# Testing replacements in a minibinder against a DUF427 domain-containing protein

The target is a DUF427 domain-containing protein, possibly a single domain of it.

Target sequence: MPQRIPPQPGQESVWDYPRPPRLEPVSKRIQIIFNGQTIADTTAGYRVLETSHPPVYYLPPADIQMQYLQATTRGSFCEWKGNALYYHLSVGDKRVENVAWAYPTPTKNFQSIANYLAFYAQPMDACYVNSELVTPQPGEFYGGWITKDIVGPFKGTPGSWGW

Starting minibinder: MTEREFYEKIADALFSLFQKLVRMNPGMSEDEVRALFEVIKEALRRILIAIGVDPAEREELLKMFDKGLENFLYDYRHPP

A model of the two together, with the target as the first chain:
Amino acid sequence: MPQRIPPQPGQESVWDYPRPPRLEPVSKRIQIIFNGQTIADTTAGYRVLETSHPPVYYLPPADIQMQYLQATTRGSFCEWKGNALYYHLSVGDKRVENVAWAYPTPTKNFQSIANYLAFYAQPMDACYVNSELVTPQPGEFYGGWITKDIVGPFKGTPGSWGW
Amino acid sequence: MTEREFYEKIADALFSLFQKLVRMNPGMSEDEVRALFEVIKEALRRILIAIGVDPAEREELLKMFDKGLENFLYDYRHPP
Repeated sequence: MPQRIPPQPGQESVWDYPRPPRLEPVSKRIQIIFNGQTIADTTAGYRVLETSHPPVYYLPPADIQMQYLQATTRGSFCEWKGNALYYHLSVGDKRVENVAWAYPTPTKNFQSIANYLAFYAQPMDACYVNSELVTPQPGEFYGGWITKDIVGPFKGTPGSWGW
Repeated sequence: MTEREFYEKIADALFSLFQKLVRMNPGMSEDEVRALFEVIKEALRRILIAIGVDPAEREELLKMFDKGLENFLYDYRHPP
């Protein structure tokens, strides 16, 4: 069991997040920049909160430059959310494979994010939450976005495999 | 670095290898993931024997390795 970090006023501990995960709307401005282009800019997103993980943000397609995204043959299944589809991102001469995903027909509790896209932050030039630069959640499998108001320790750090 | 810290780092490296192999092969069933894990776990066991780790400590670390698999399989069933 990791030693949790007590949150200060204005902070959230990921160890106070629920399991099963909770979906909630966010009014914070979310931006994604890739190869000099704004890929997403929205105040109408959602976030998914689950114990030990920083939030994963889901963005409405209407606020995403979807011409830069190409559907892939990759899918996945989440017992909580349903079946996901994946996207490549290509801008100019730069391409990242399977960098974004969406749930087109999500389960009942996640209906509000149907077709919303979430992004891994690591391959982007930058991701922002209210103009704060995001630190990507460590590890190969996780899509959380870390900002100063979110405290860990976070699943995905070295030695966390027993969490 | 203590002796325990050292062989915990060996376990960490092998668990990281397991995770990467599964990530590179995203269509694996849970049975296939478990089978791969058993190969990696056997490698850990043999390394710990070869470097002379106390049998009780070795079995304790291997139990923790098994708990790691169950935590991994939870994440595997619940991608972001």

All structures and binding outcomes here are computed predictions, not measurements.

## Round 1: D12H + P80W

The binder's D12, on helix 1, hydrogen-bonds to target W161. Its last residue, P80, rests against target W101 and makes backbone hydrogen bonds to W101 and Y103.

After D12H + P80W, the binder is predicted to bind more loosely, so the start remains the working design. H12 touches target P158 but loses the bond to W161. The new tryptophan spreads over target V56, W101 and F141 through G143, while the backbone bonds to W101 and Y103 give way to one with Y58. Added surface may not repay the lost polar contacts, though either replacement could be responsible.

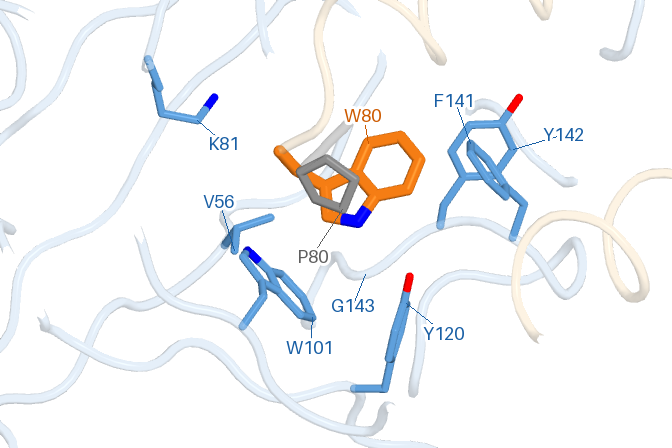
P80W near target V56, W101 and F141, with the old side chain gray, the new one orange and target residues blue. Each close-up shows one of several predicted models, with close polar atoms joined by dashes; the text follows the consensus of the predictions, so the two can differ.

## Round 2: D75S + R77Q

On the binder's helix 3, D75 forms a salt bridge with target K155 and both contacts and hydrogen-bonds to Y142. Binder R77 lies against target E79, their backbones hydrogen-bonded.

D75S + R77Q is expected to make a far worse binder and is dropped. The model cannot place it reliably. Serine cannot form the salt bridge, a plausible cause, although R77Q is not ruled out.

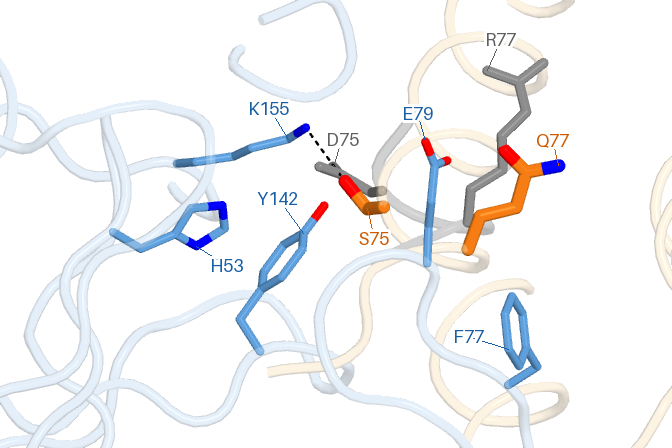
D75S + R77Q with target E79, Y142 and K155.

## Round 3: R23H + D75A

The binder's R23, on helix 1, lies over target E140 and F141 and hydrogen-bonds to the E140 backbone, close to the like-charged target R74. Binder D75 holds target K155 and Y142.

Per the model, binding after R23H + D75A falls far below the working design, which stays. No dependable pose emerges. Both this pair and the previous one remove the D75 carboxylate, suggesting that it matters, though neither isolates it.

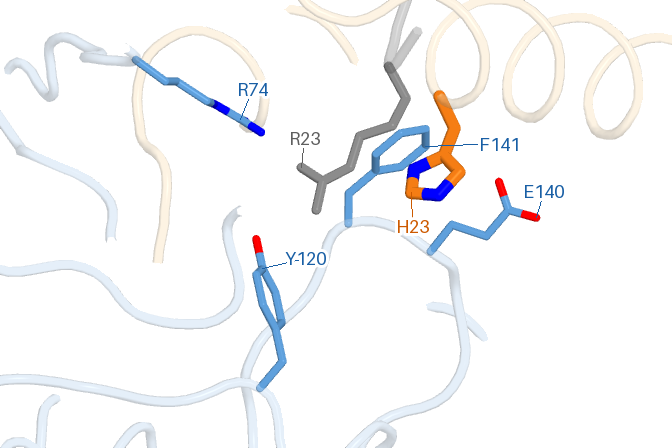
R23H with target R74, E140 and F141.

## Round 4: M64S + R77L

The binder's M64, on helix 3, leans on target W161, and its R77 meets target E79.

The M64S + R77L mutant looks like a wash in the prediction and is not kept. S64 still touches W161, and L77 retains the backbone bond to E79. That bond needs no particular side chain, which may explain the tolerance.

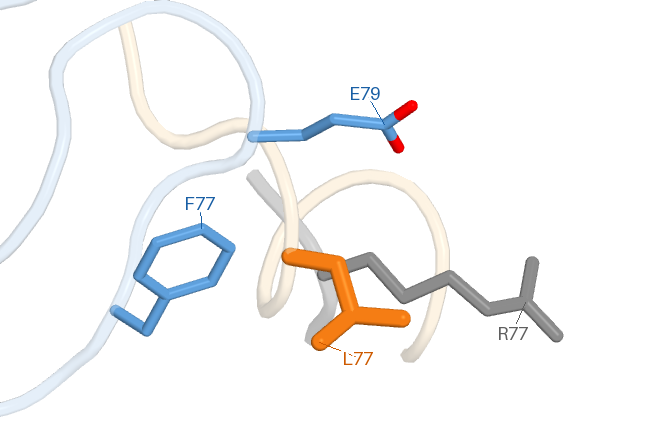
R77L with target F77 and E79.

## Round 5: P80H

This round changes only the binder's terminal proline, which sits against target W101 and bonds through its backbone to W101 and Y103.

With P80H, the binder is predicted to bind more weakly, and proline stays. The pose is too uncertain to reveal new contacts. An aromatic ring may fit this site poorly, which would agree with round 1.

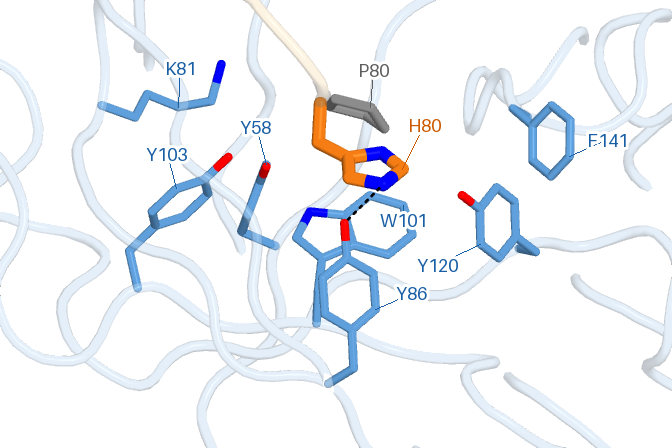
P80H among target Y58, K81, W101 and Y103.

## Round 6: R23F + P79G

Binder R23 covers target E140 and F141. In the binder's tail, P79 nestles against target F77 and C78, with backbone hydrogen bonds to K81 and Y103.

R23F + P79G is computed to be a worse binder and is set aside. Its placement is unresolved. Phenylalanine cannot supply arginine's side-chain hydrogen bonds, and glycine removes proline's ring and stiffness; either could account for the drop.

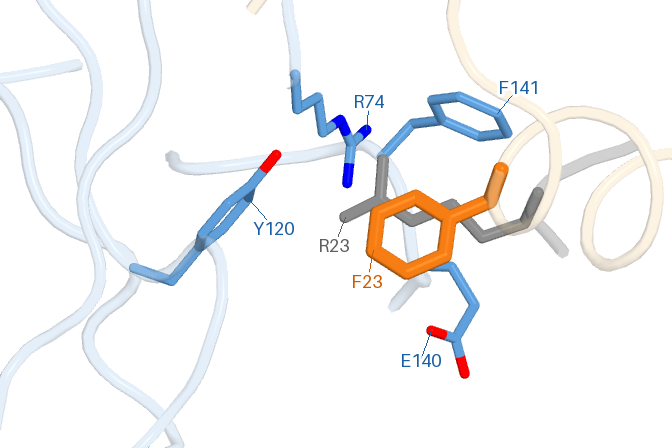
R23F with target Y120, E140 and F141.

## Round 7: D12K

The binder's D12 hydrogen-bonds to target W161.

Modelled binding after D12K moves downward, so aspartate remains. There is no trustworthy pose to inspect, but lysine reverses the charge and cannot accept a hydrogen bond from the tryptophan's ring NH. Together with round 1, this suggests a preference for a short, acidic acceptor.

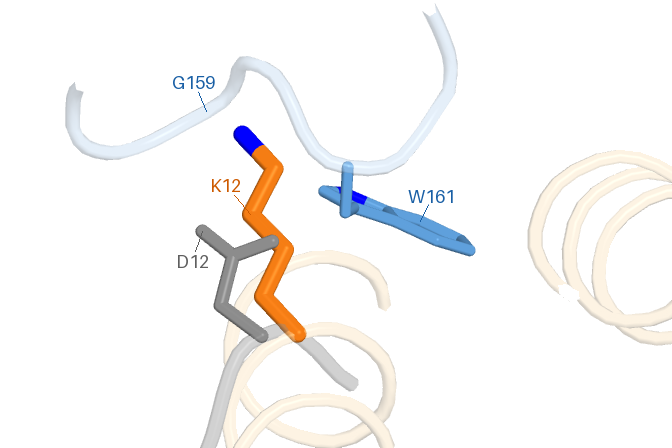
D12K with target G159 and W161.

## Round 8: N71M

The binder's N71, on helix 3, hydrogen-bonds to the backbone of target G162 and touches W163.

The N71M mutant is predicted to make little difference and is not adopted. Methionine lies against G162 and W163, perhaps making up in nonpolar contact for the missing bond. Binder Y74 also loses its hydrogen bonds to target R19, E50 and W80, a hint that they contribute little.

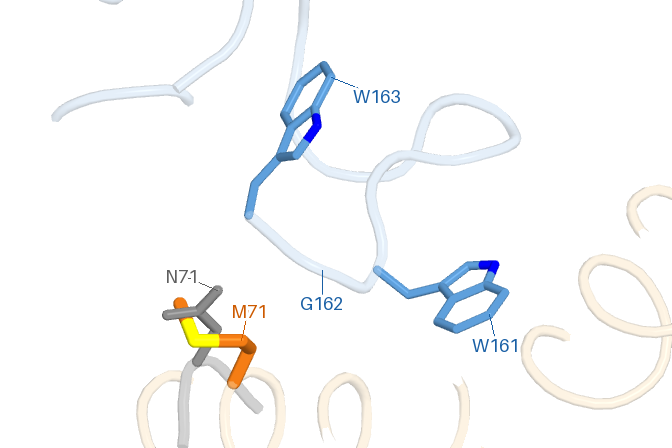
N71M with target W161, G162 and W163.

## Round 9: M64E

Binder M64 offers a nonpolar side chain to target W161.

After M64E, the binder is expected to bind about as before, and the working design is unchanged. Glutamate only grazes W161. As in round 4, the methionine appears dispensable.

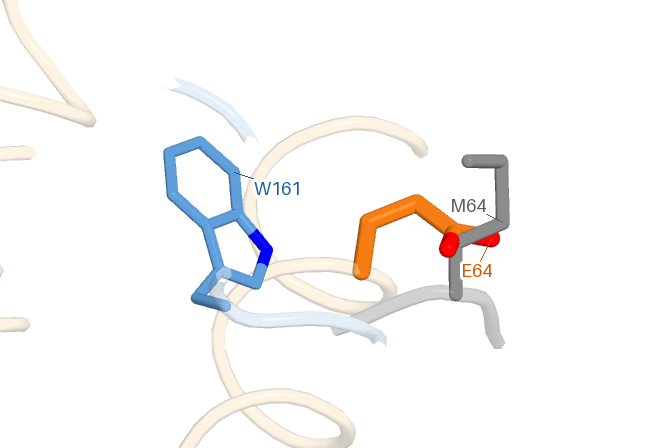
M64E beside target W161.

## Round 10: R23K + H78L

Binder R23 bonds to the backbone of target E140. In the binder's tail, H78 contacts target C78, E79 and W80 and hydrogen-bonds to E79.

R23K + H78L weakens predicted binding and is discarded. The model settles on no convincing arrangement. Lysine keeps the charge but lacks arginine's flat, bond-rich tip, while leucine's side chain cannot hydrogen-bond at all. Their effects cannot be separated.

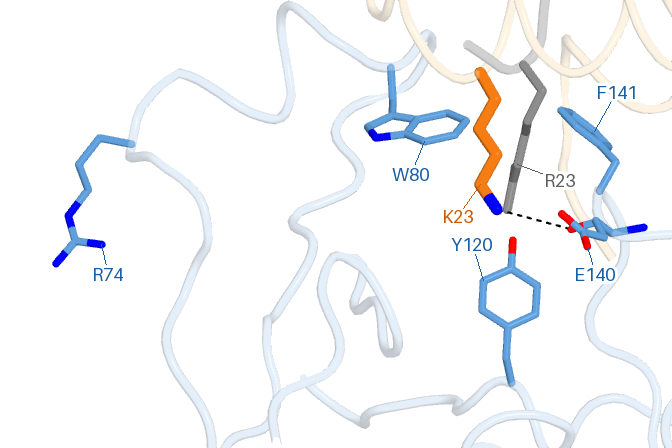
R23K with target R74, E140 and F141.

## Round 11: Y74E

The binder's Y74, on helix 3, lies against target R19 and W80 and hydrogen-bonds to both, as well as to E50.

Per the model, binding after Y74E moves upward, and this becomes the working design. E74 runs alongside R19 and forms a salt bridge with it. Charge pairing seems to serve better than the tyrosine's bonds, which come and go in earlier models. Elsewhere, binder R23 gains contact with target Y120, and binder P26 with target Y86 and N98.

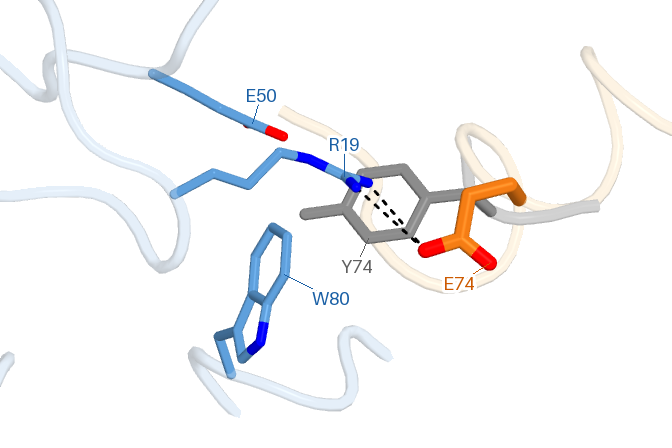
Y74E with target R19, E50 and W80.

## Round 12: F65A + N71I

On the binder's helix 3, F65 rests on target W161, while N71 bonds to the backbone of target G162.

The F65A + N71I mutant looks about even with the working design in the prediction and is left behind. A65 scarcely reaches W161, but binder A11 now contacts it, and I71 sits against target G162 and W163. These contacts may offset the lost ring.

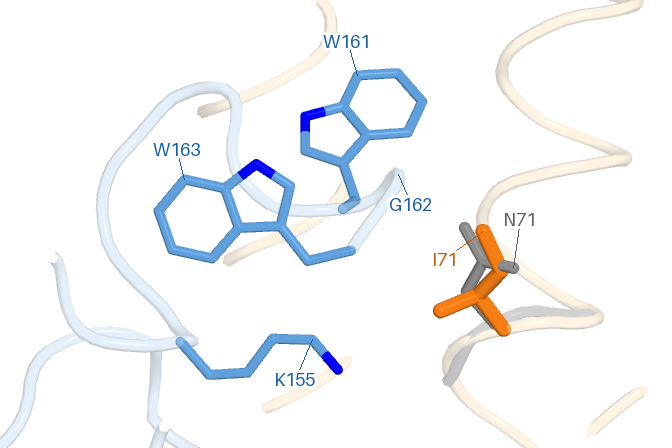
N71I with target W161, G162 and W163.

## Round 13: E74D + Y76F

Binder E74 lies along target R19 and pairs with its charge. Nearby on helix 3, binder Y76 contacts target F141.

After E74D + Y76F, the binder is predicted to hold less tightly, so both replacements are rejected. The shorter D74 keeps the salt bridge but no longer lies against R19, and F76 only brushes target F77 and F141. Reduced packing at either position could explain why even these conservative changes cost something.

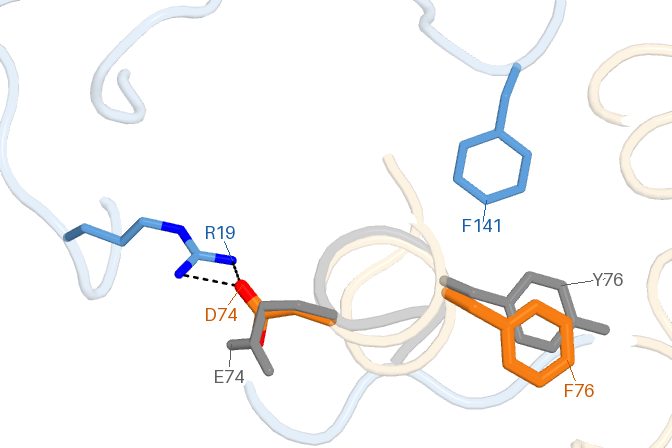
E74D + Y76F with target R19 and F141.

## Round 14: L17E + P80Q

The binder's L17, on helix 1, has no lasting target contact. Its P80 now touches target W101, F141 and G143, with backbone bonds to W101 and Y103.

L17E + P80Q is expected to make a better binder, and both enter the working design. E17 still has no stable partner on the target. Q80 touches target V56 and hydrogen-bonds to H53, Q137 and the G143 backbone, while its own backbone bonds to Y58, K81 and W101. A flexible amide may satisfy this site's polar groups better than the rings tried earlier, but L17E could also contribute.

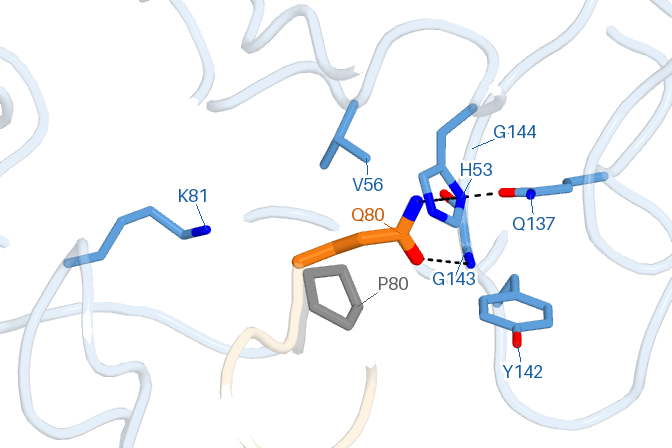
P80Q with target H53, V56, K81, Q137 and G143.

## Round 15: Q19E

The binder's Q19, on helix 1, sits against target F141.

Computed binding after Q19E moves neither up nor down, so glutamine stays. E19 keeps the F141 contact, touches target E140 and hydrogen-bonds to its backbone. Bringing two acidic residues together may cancel the benefit.

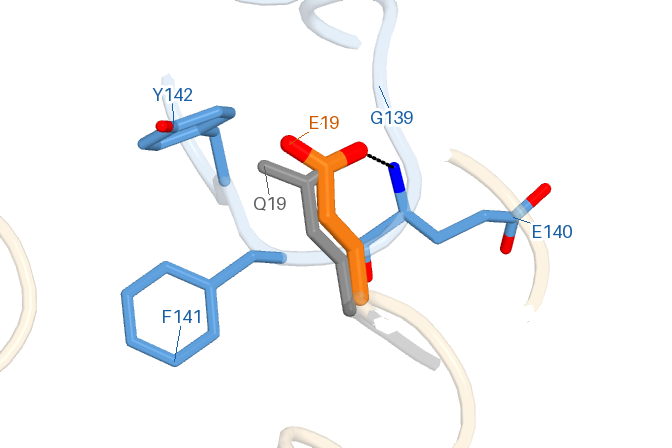
Q19E with target E140 and F141.

## Round 16: F15M + M64R

Binder F15, on helix 1, and M64, on helix 3, both press against target W161.

The F15M + M64R mutant looks like an improvement in the prediction and becomes the working design. M15 keeps contact with W161, whereas R64 hardly meets it. Binder N71 gains a hydrogen bond to the W161 backbone, and binder Q19 loses contact with target F141. These shifts do not clearly explain the gain, and neither replacement is tested alone.

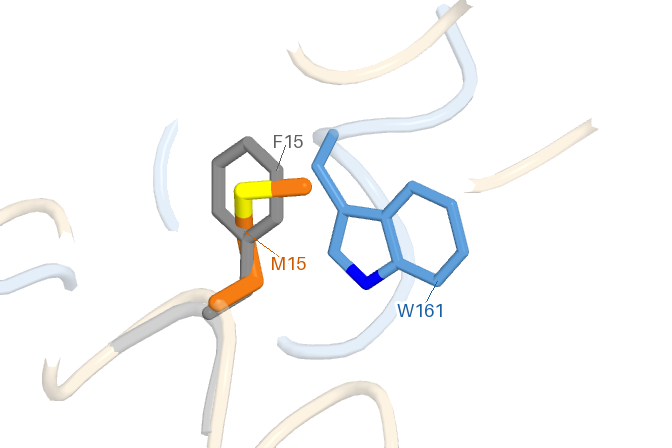
F15M beside target W161.

## The resulting design

The best design carries F15M + L17E + M64R + Y74E + P80Q. It is predicted to bind far better than the start, with a confidently modelled interface.

Final sequence: MTEREFYEKIADALMSEFQKLVRMNPGMSEDEVRALFEVIKEALRRILIAIGVDPAEREELLKRFDKGLENFLEDYRHPQ

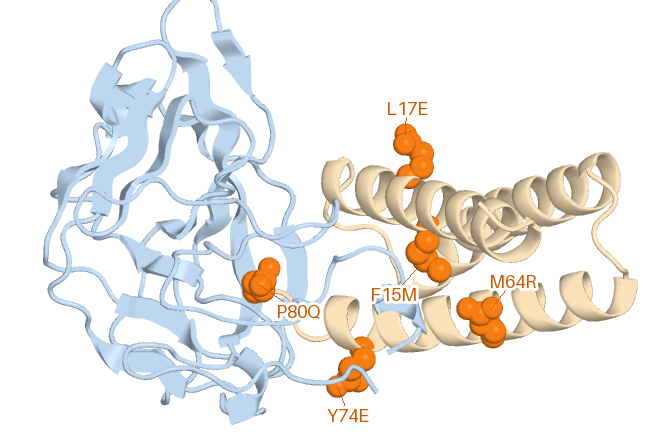
The whole final complex, with the target pale blue, the binder pale orange and side chains that differ from the start as orange spheres.

## What this target wants

The predictions favor acidic side chains on the binder's helix 3, facing target R19 and K155. Glutamate at 74 has the clearest support, since it improves predicted binding on its own. D75 bridges both basic residues in the final model, and both pairs that remove it fare far worse.

In the binder's tail, the predictions favor H78 bonded to target E79, P79 against target F77 and C78, and glutamine at 80 reaching target H53 and Q137. Histidine at 80 is disfavored, as is tryptophan when paired with D12H.

On helix 1, the models favor aspartate at 12 for its bond to target W161, and arginine at 23 across target Y120, E140 and F141, although R23 is only ever replaced in pairs. Binder M15 and F65 give W161 nonpolar company, while F72 and Y76 do the same for F141. Binder positions 19, 64, 65, 71 and 77 tolerate at least some change.

Above all, the predictions argue against putting a positive charge at binder position 12, stripping the charge from 75, or trading the tail's hydrogen bonds for bulk.